A binder for this site has to cover a helical surface where leucine, phenylalanine and tyrosine side chains lie among histidines, lysines and glutamates, burying the greasy parts without leaving polar groups short of partners. The target is an HPt domain-containing protein, and the binder is a nanobody (VHH). All complexes here are modeled, and all binding outcomes are predictions drawn from them, not measurements.

Target sequence: MEQPNLNYIKELSGGDAGFEKKLIGVVQTELPQEIAEYEGNMNDSAFAKAAENVHKIKHKLGIVGLEKGYELAIAYEDELKEGKSTLKEEFDSILTAVIHFIKDL

Starting nanobody: QVQLVESGGGLVQAGGSLRLSCAASGSISDMYDMGWYRQAPGKQRELVATILNDGTKLYADSVKGRFTISRDNAKNTVYLQMNSLKPEDTAVYYCRHPTPGPKGGKSYWGQGTQVTVSS

The predicted pose of the binder on its target:
Amino acid sequence: MEQPNLNYIKELSGGDAGFEKKLIGVVQTELPQEIAEYEGNMNDSAFAKAAENVHKIKHKLGIVGLEKGYELAIAYEDELKEGKSTLKEEFDSILTAVIHFIKDL
Amino acid sequence: QVQLVESGGGLVQAGGSLRLSCAASGSISDMYDMGWYRQAPGKQRELVATILNDGTKLYADSVKGRFTISRDNAKNTVYLQMNSLKPEDTAVYYCRHPTPGPKGGKSYWGQGTQVTVSS
Repeated sequence: MEQPNLNYIKELSGGDAGFEKKLIGVVQTELPQEIAEYEGNMNDSAFAKAAENVHKIKHKLGIVGLEKGYELAIAYEDELKEGKSTLKEEFDSILTAVIHFIKDL
Repeated sequence: QVQLVESGGGLVQAGGSLRLSCAASGSISDMYDMGWYRQAPGKQRELVATILNDGTKLYADSVKGRFTISRDNAKNTVYLQMNSLKPEDTAVYYCRHPTPGPKGGKSYWGQGTQVTVSS
């Protein structure tokens, strides 16, 4: 099973610990807010707005090294634009794992 | 595959400005994070600035306030505006596109462009 990790952040930071810390901070600050907006829009059945949230969240999934999670989020964003939510359970499971991961950084 | 081509380097007097461009082509990912790096003679390559796909910009402390990274997504081009240049900024400047995944450090690099700042 694919796990969140810091490999992409380390590549993007080029070994600079200060840059790495800044990138981790961006994810820790932004991702919970983006998830809360996503959850609110899903609760309102506002699937087009939820797709916009998933667009931002998918980038964060890539930042924390989830290649398969990133591809799932692409498909999920597309189906939400069409009013479908068949991938919701799998996507939300990924979000739970990522939130747990970033808490301990 | 992704190809990156830098341009805009040259010789400039201290206090001057240069604008670097990095044109990307090929199979560019939706996860279009880009960075500028530099390497001075005898030194290790260092990160200068990063622009994330969502527009978030990060700078090394040594260039903050003087350099600005920006992007034109329609042209797949990333820019580095370098103002108030110092001799310490003399280096070969590279752009880089990292990609995530198990092949992991599949980073695409440009050939580099020389920036020389004279006193």

Numbering runs sequentially along each chain, not by an antibody scheme. Each step makes its swaps in the parent sequence, the best design so far.

Step 1 is R96K/G104R, in CDR3. According to the prediction, this variant binds about as well as the parent sequence. Lys96 keeps the salt bridge to target Glu11 but loses arginine's hydrogen bond to that residue's backbone, while Arg104 reaches target Asn7 where glycine had no steady partner. Gain and loss may cancel, and neither swap is kept.

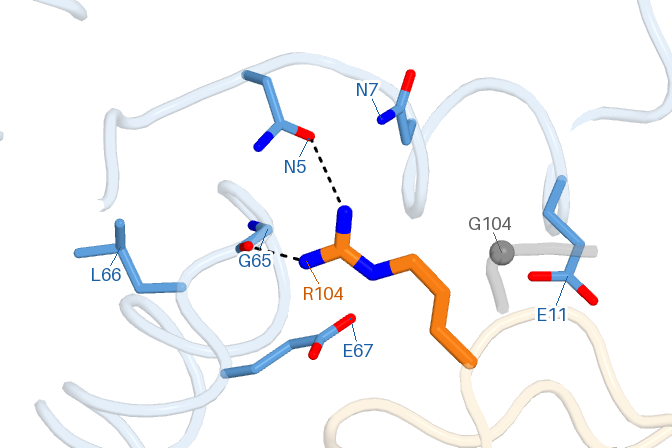
G104R near target Asn7, Glu11 and Glu67, with the old side chain gray, the new one orange and target residues blue. Dashes in these pictures mark polar contacts in a single prediction; the description keeps to bonds found in a majority of the models.

Step 2, M31N in CDR1, is predicted to be roughly affinity-neutral and is set aside. Met31 lies against target Tyr8, His59, Gly62, Ile63 and Tyr70, whereas Asn31 retains only Tyr70. The methionine's broad contact apparently contributes little in this pose.

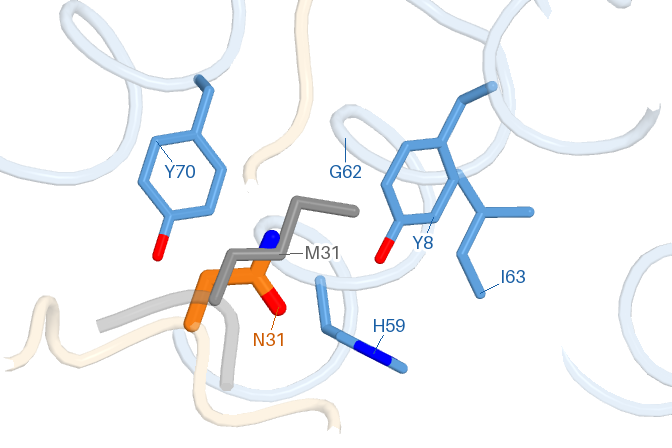
M31N with target Tyr8, His59, Gly62, Ile63 and Tyr70.

With D30M/S107N, in CDR1 and CDR3, the step 3 binder is expected to bind less tightly. Asp30 only grazes target Tyr70 and Ile74; Met30 rests on both and adds a backbone hydrogen bond to Tyr70. Asn107, like serine, hydrogen-bonds to target Glu11. Binder Leu52 loses target His59, but the contacts do not clearly explain the decline. The pair is dropped.

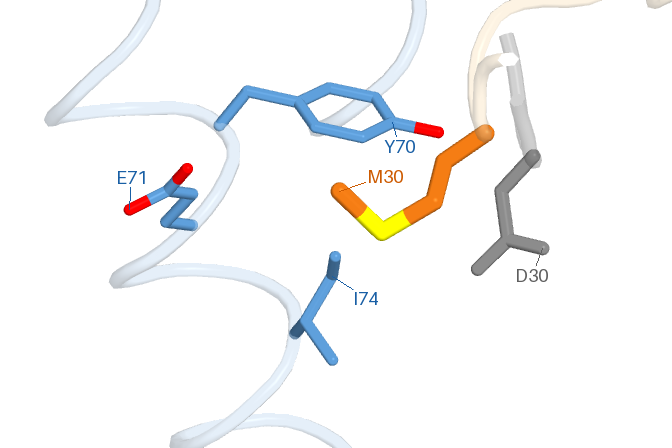
D30M beside target Tyr70, Glu71 and Ile74.

Step 4 is L52F, in CDR2, and the prediction has it binding worse than the parent sequence. The ring keeps leucine's contacts with target Leu12, Leu23 and His59 and adds Ile63, but binder Tyr59 loses its backbone hydrogen bond to target Lys22. The extra bulk may displace the neighboring strand. Leucine stays.

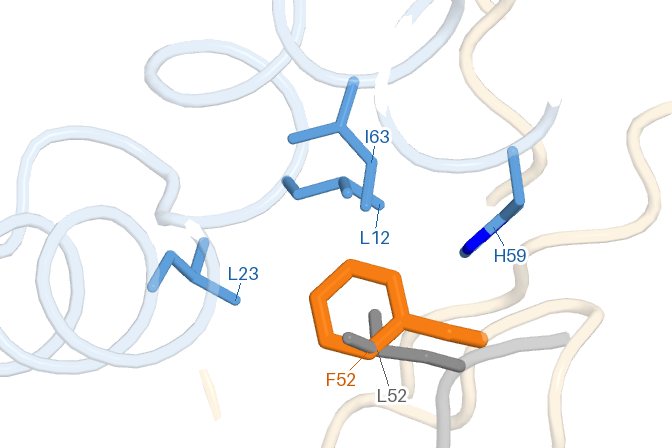
L52F among target Leu12, Leu23, His59 and Ile63.

For step 5, P100Y in CDR3, the computed effect is about neutral, so the parent sequence stands. Tyr100 retains proline's contact with target Tyr8 and extends to Glu67 and Tyr70, while binder Leu52 parts from target Leu12. The longer reach brings no evident benefit.

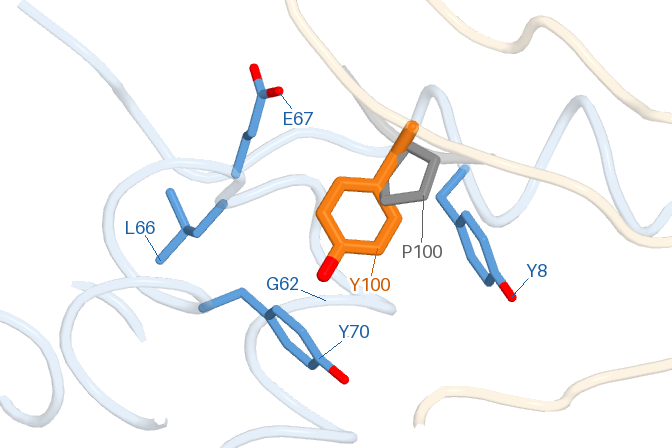
P100Y with target Tyr8, Glu67 and Tyr70.

With T56D/P100G, in CDR2 and CDR3, the step 6 binder is expected to bind about as tightly. Asp56 gives up threonine's contact with target Val26 and sits near the like charge of target Glu30, and Gly100 lets go of target Tyr8. Binder Pro102 settles against target Gly62 and Tyr70, which may compensate. Neither swap is carried forward.

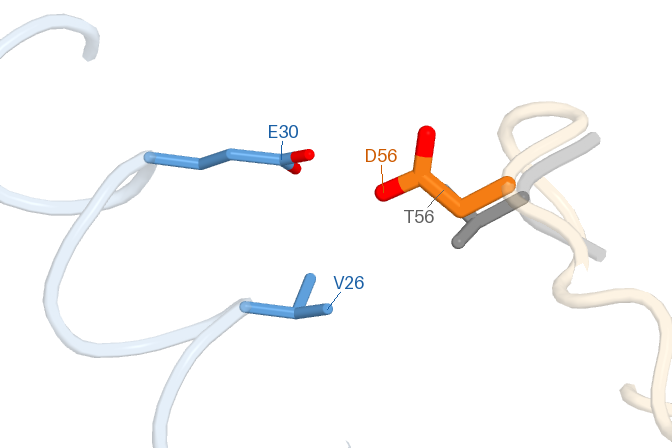
T56D near target Val26 and Glu30.

Step 7 is P98I, in CDR3. According to the prediction, it binds far better, and it becomes the parent sequence. Pro98 touches target Tyr8 and Leu12, while Ile98 touches only Tyr8. The pose also adjusts: binder Met31 leaves target Tyr8, Gly62 and Ile63 for His55 and Lys58, and binder Pro100 meets target Gly62. Replacing proline frees the backbone and may let the loop seat better, though the contacts alone do not explain so large a gain.

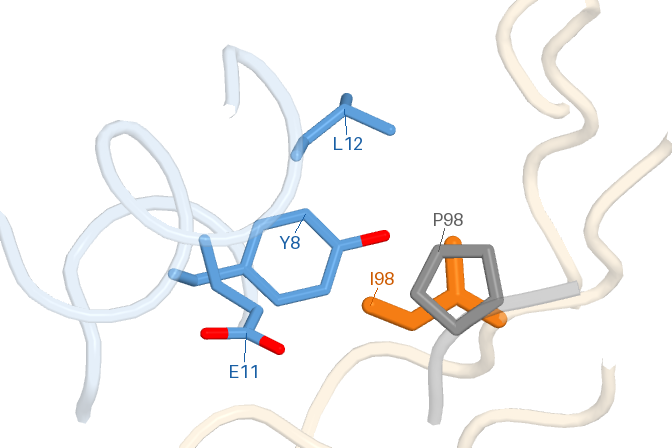
P98I with target Tyr8, Glu11 and Leu12, the old binder laid onto the new pose.

Step 8, G105I in CDR3, is predicted to be affinity-enhancing and is kept. Glycine has no lasting contact, whereas Ile105 lies against target Tyr8 and Glu11. Binder Ile98 also gains a backbone hydrogen bond to target Tyr8 and a contact with Leu12. The branched side chain probably covers exposed helix surface and steadies the loop.

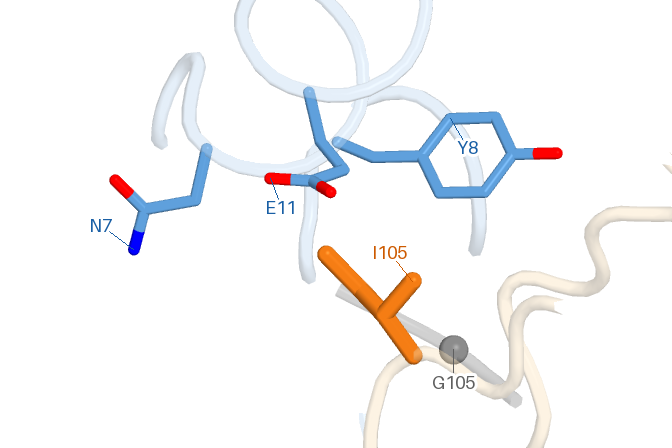
G105I beside target Asn7, Tyr8 and Glu11.

Step 9 makes R96K alone, and the binder is expected to bind about as tightly. Here lysine reproduces arginine's salt bridge, packing and hydrogen bond to the backbone of target Glu11, suggesting that either long, positive side chain serves. Arg96 remains.

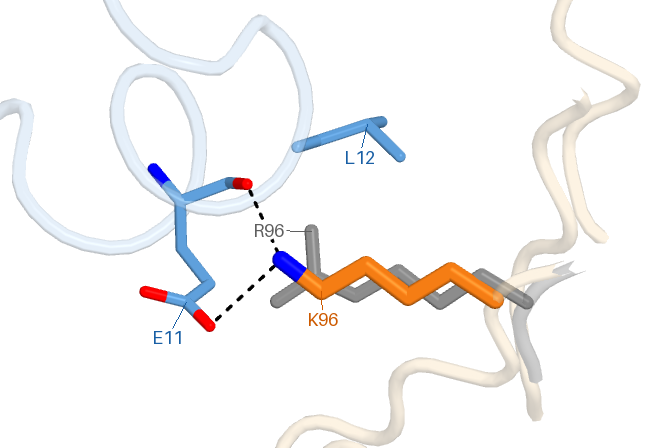
R96K with target Glu11 and Leu12.

Step 10 is K103P, in CDR3, and the prediction shows little difference from the parent sequence, which stands. Either residue merely brushes target Glu67, so this position seems peripheral, even though binder Pro102 now leans on that glutamate.

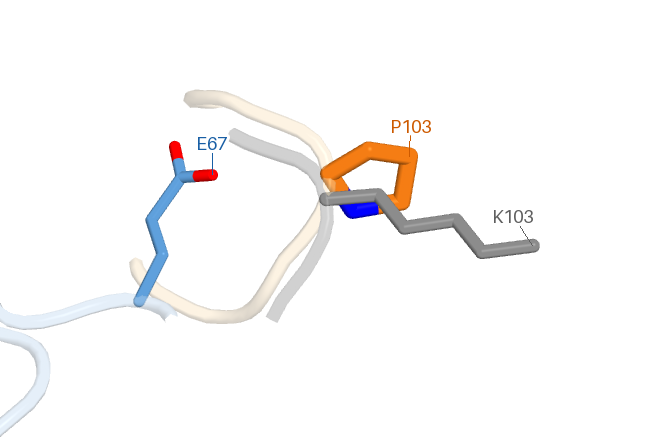
K103P near target Glu67.

Step 11, M31I/N53Y in CDR1 and CDR2, is computed to be affinity-enhancing, and both swaps enter the parent sequence. Ile31 keeps methionine's contacts with target His55, Lys58 and His59 but releases Tyr70. Where Asn53 touches only target His59, Tyr53 lies against both histidines and hydrogen-bonds to His55. Binder Asp33 also gains packing against target His59, and binder Pro102 against target Ile74. A ring bearing a hydroxyl plausibly suits the histidines, but the credit belongs to the pair.

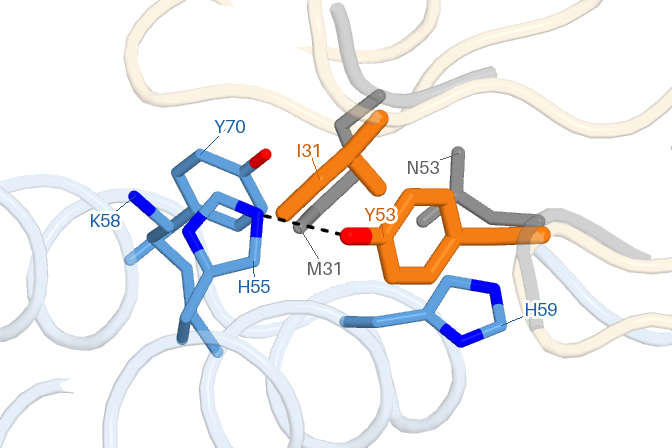
M31I/N53Y with target His55, Lys58, His59 and Tyr70.

With D33S/I98L, in CDR1 and CDR3, the step 12 binder is expected to bind far less tightly and is discarded. Asp33 hydrogen-bonds to target Tyr8 and His59, but the shorter, neutral Ser33 holds only Tyr8. Leu98 keeps isoleucine's contacts, while binder Ile31 slips off target His55 and Lys58. The broken link to His59 is a likely cause, although neither swap is tested alone.

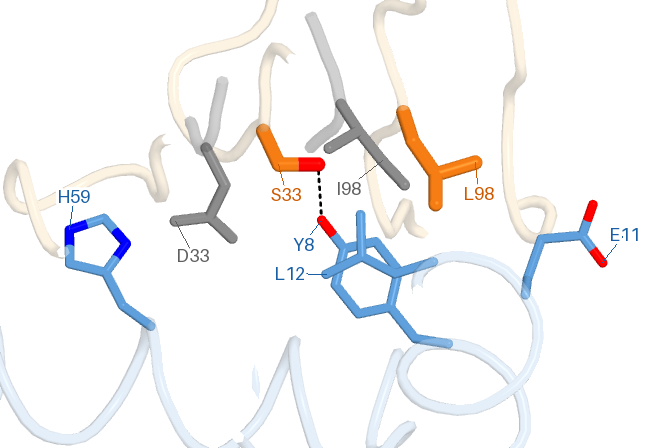
D33S/I98L with target Tyr8, Glu11, Leu12 and His59.

Step 13 is D30I, in CDR1. The prediction has it binding worse than the parent sequence, so Asp30 stays. The aspartate only skims target His55, and isoleucine finds no steady partner, yet neighboring Ile31 loses target His55, Lys58 and His59. Asp30 may help position the loop, which would also fit the decline with D30M/S107N.

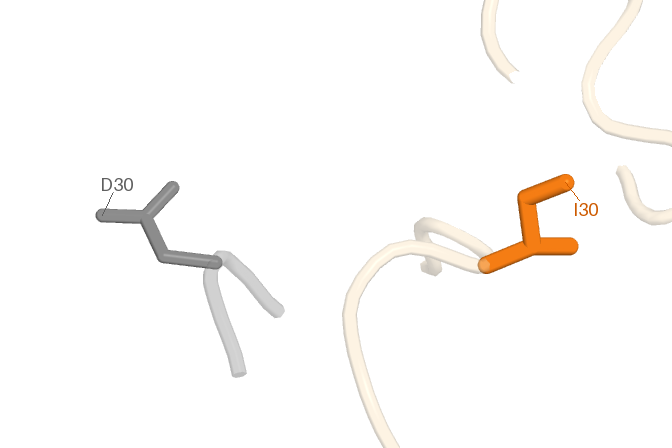
D30I, the old binder laid onto the new pose, with no target residue close enough to draw.

Step 14, T99I in CDR3, is predicted to be roughly affinity-neutral and is not adopted. Both side chains make only glancing contact with target Tyr8, so the added hydrocarbon presumably has little to bury itself against.

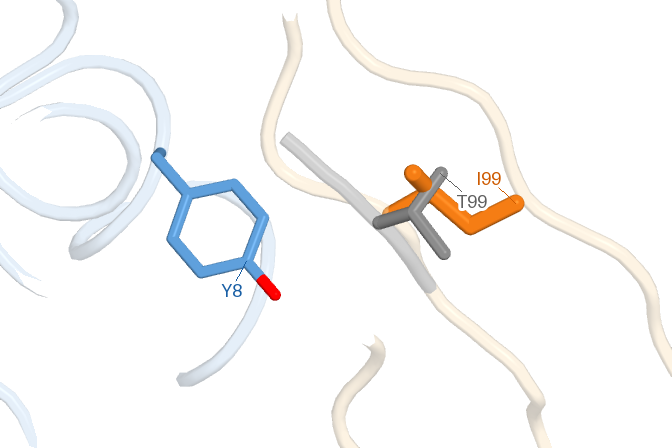
T99I near target Tyr8.

With Y53H/L58M, both in CDR2, the step 15 binder is expected to bind far less tightly. His53 keeps target His59 but loses tyrosine's packing and hydrogen bond with His55. Met58 keeps target Phe19, Lys22 and Leu23 but loses leucine's contact with Val26. Binder Ile31 also comes away from the target. Both the histidine patch and the hydrophobic patch seem to suffer, and the blame cannot be divided. The parent sequence is unchanged.

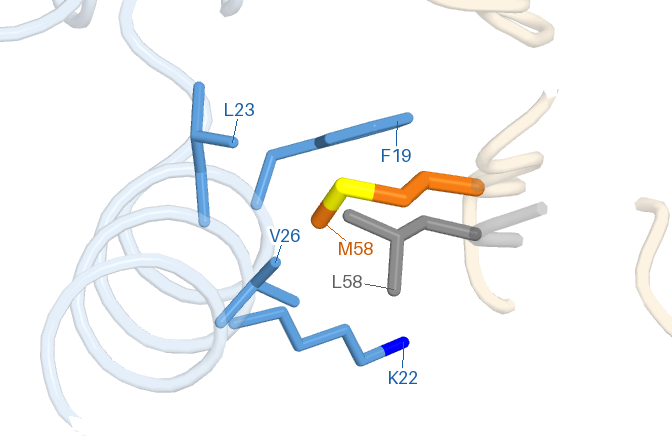
L58M with target Phe19, Lys22, Leu23 and Val26.

Step 16 is P102M, in CDR3, which according to the prediction binds much like the parent sequence and is not kept. Proline rests on target Tyr70, Glu71 and Ile74, and methionine on Glu71 alone, suggesting that this edge of the site contributes little.

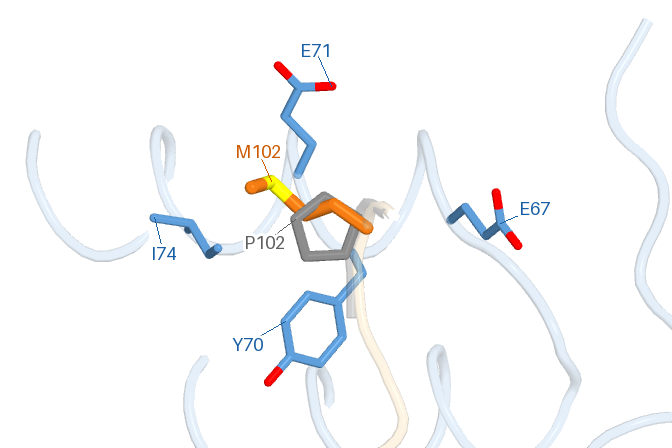
P102M with target Glu67, Tyr70, Glu71 and Ile74.

Step 17, Y53R in CDR2, is computed to be affinity-reducing, and tyrosine stays. Arg53 still touches target His59 but neither lies against His55 nor hydrogen-bonds to it, and binder Asp33 loses its packing with target His59. This single swap supports the inference that tyrosine's hold on His55 matters.

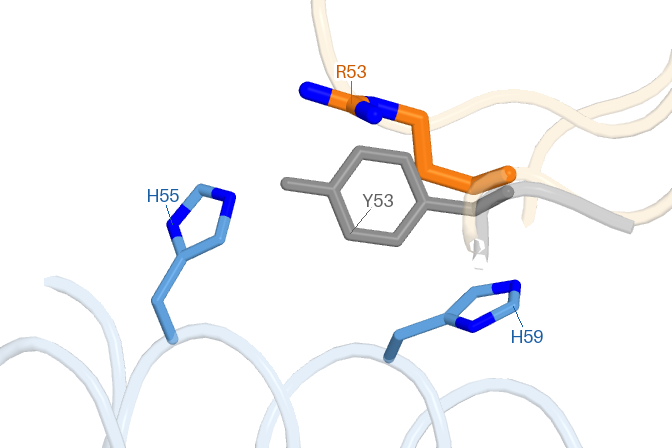
Y53R beside target His55 and His59.

The best design overall carries M31I/N53Y/P98I/G105I. It is predicted to bind far better than the starting nanobody, and its interface is modeled with confidence.

Final sequence: QVQLVESGGGLVQAGGSLRLSCAASGSISDIYDMGWYRQAPGKQRELVATILYDGTKLYADSVKGRFTISRDNAKNTVYLQMNSLKPEDTAVYYCRHITPGPKGIKSYWGQGTQVTVSS

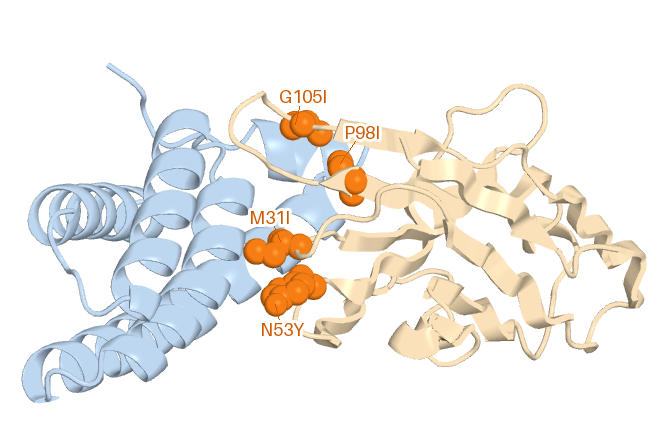
The whole final complex, with the target pale blue, the binder pale orange and side chains that differ from the start as orange spheres.

For this target, the predictions favor branched hydrophobic side chains at binder positions 98 and 105, covering the helix that carries target Tyr8, Glu11 and Leu12, with arginine or lysine at 96 to pair with Glu11. At target His55 and His59, they favor binder Tyr53 together with Ile31, and an Asp33 that links target His59 to Tyr8. The hydrophobic patch of target Phe19, Leu23 and Val26 is best served, among the variants tried, by leucines at binder positions 52 and 58.

The predictions argue against a hydrophobic residue at binder position 30, phenylalanine at 52, arginine at 53, and especially the pairs D33S/I98L and Y53H/L58M. Swaps at 99, 100 and 102 through 104 leave modeled affinity about the same, so extra contact from that part of CDR3 appears to be worth less than a good fit around target Tyr8 and the two histidines.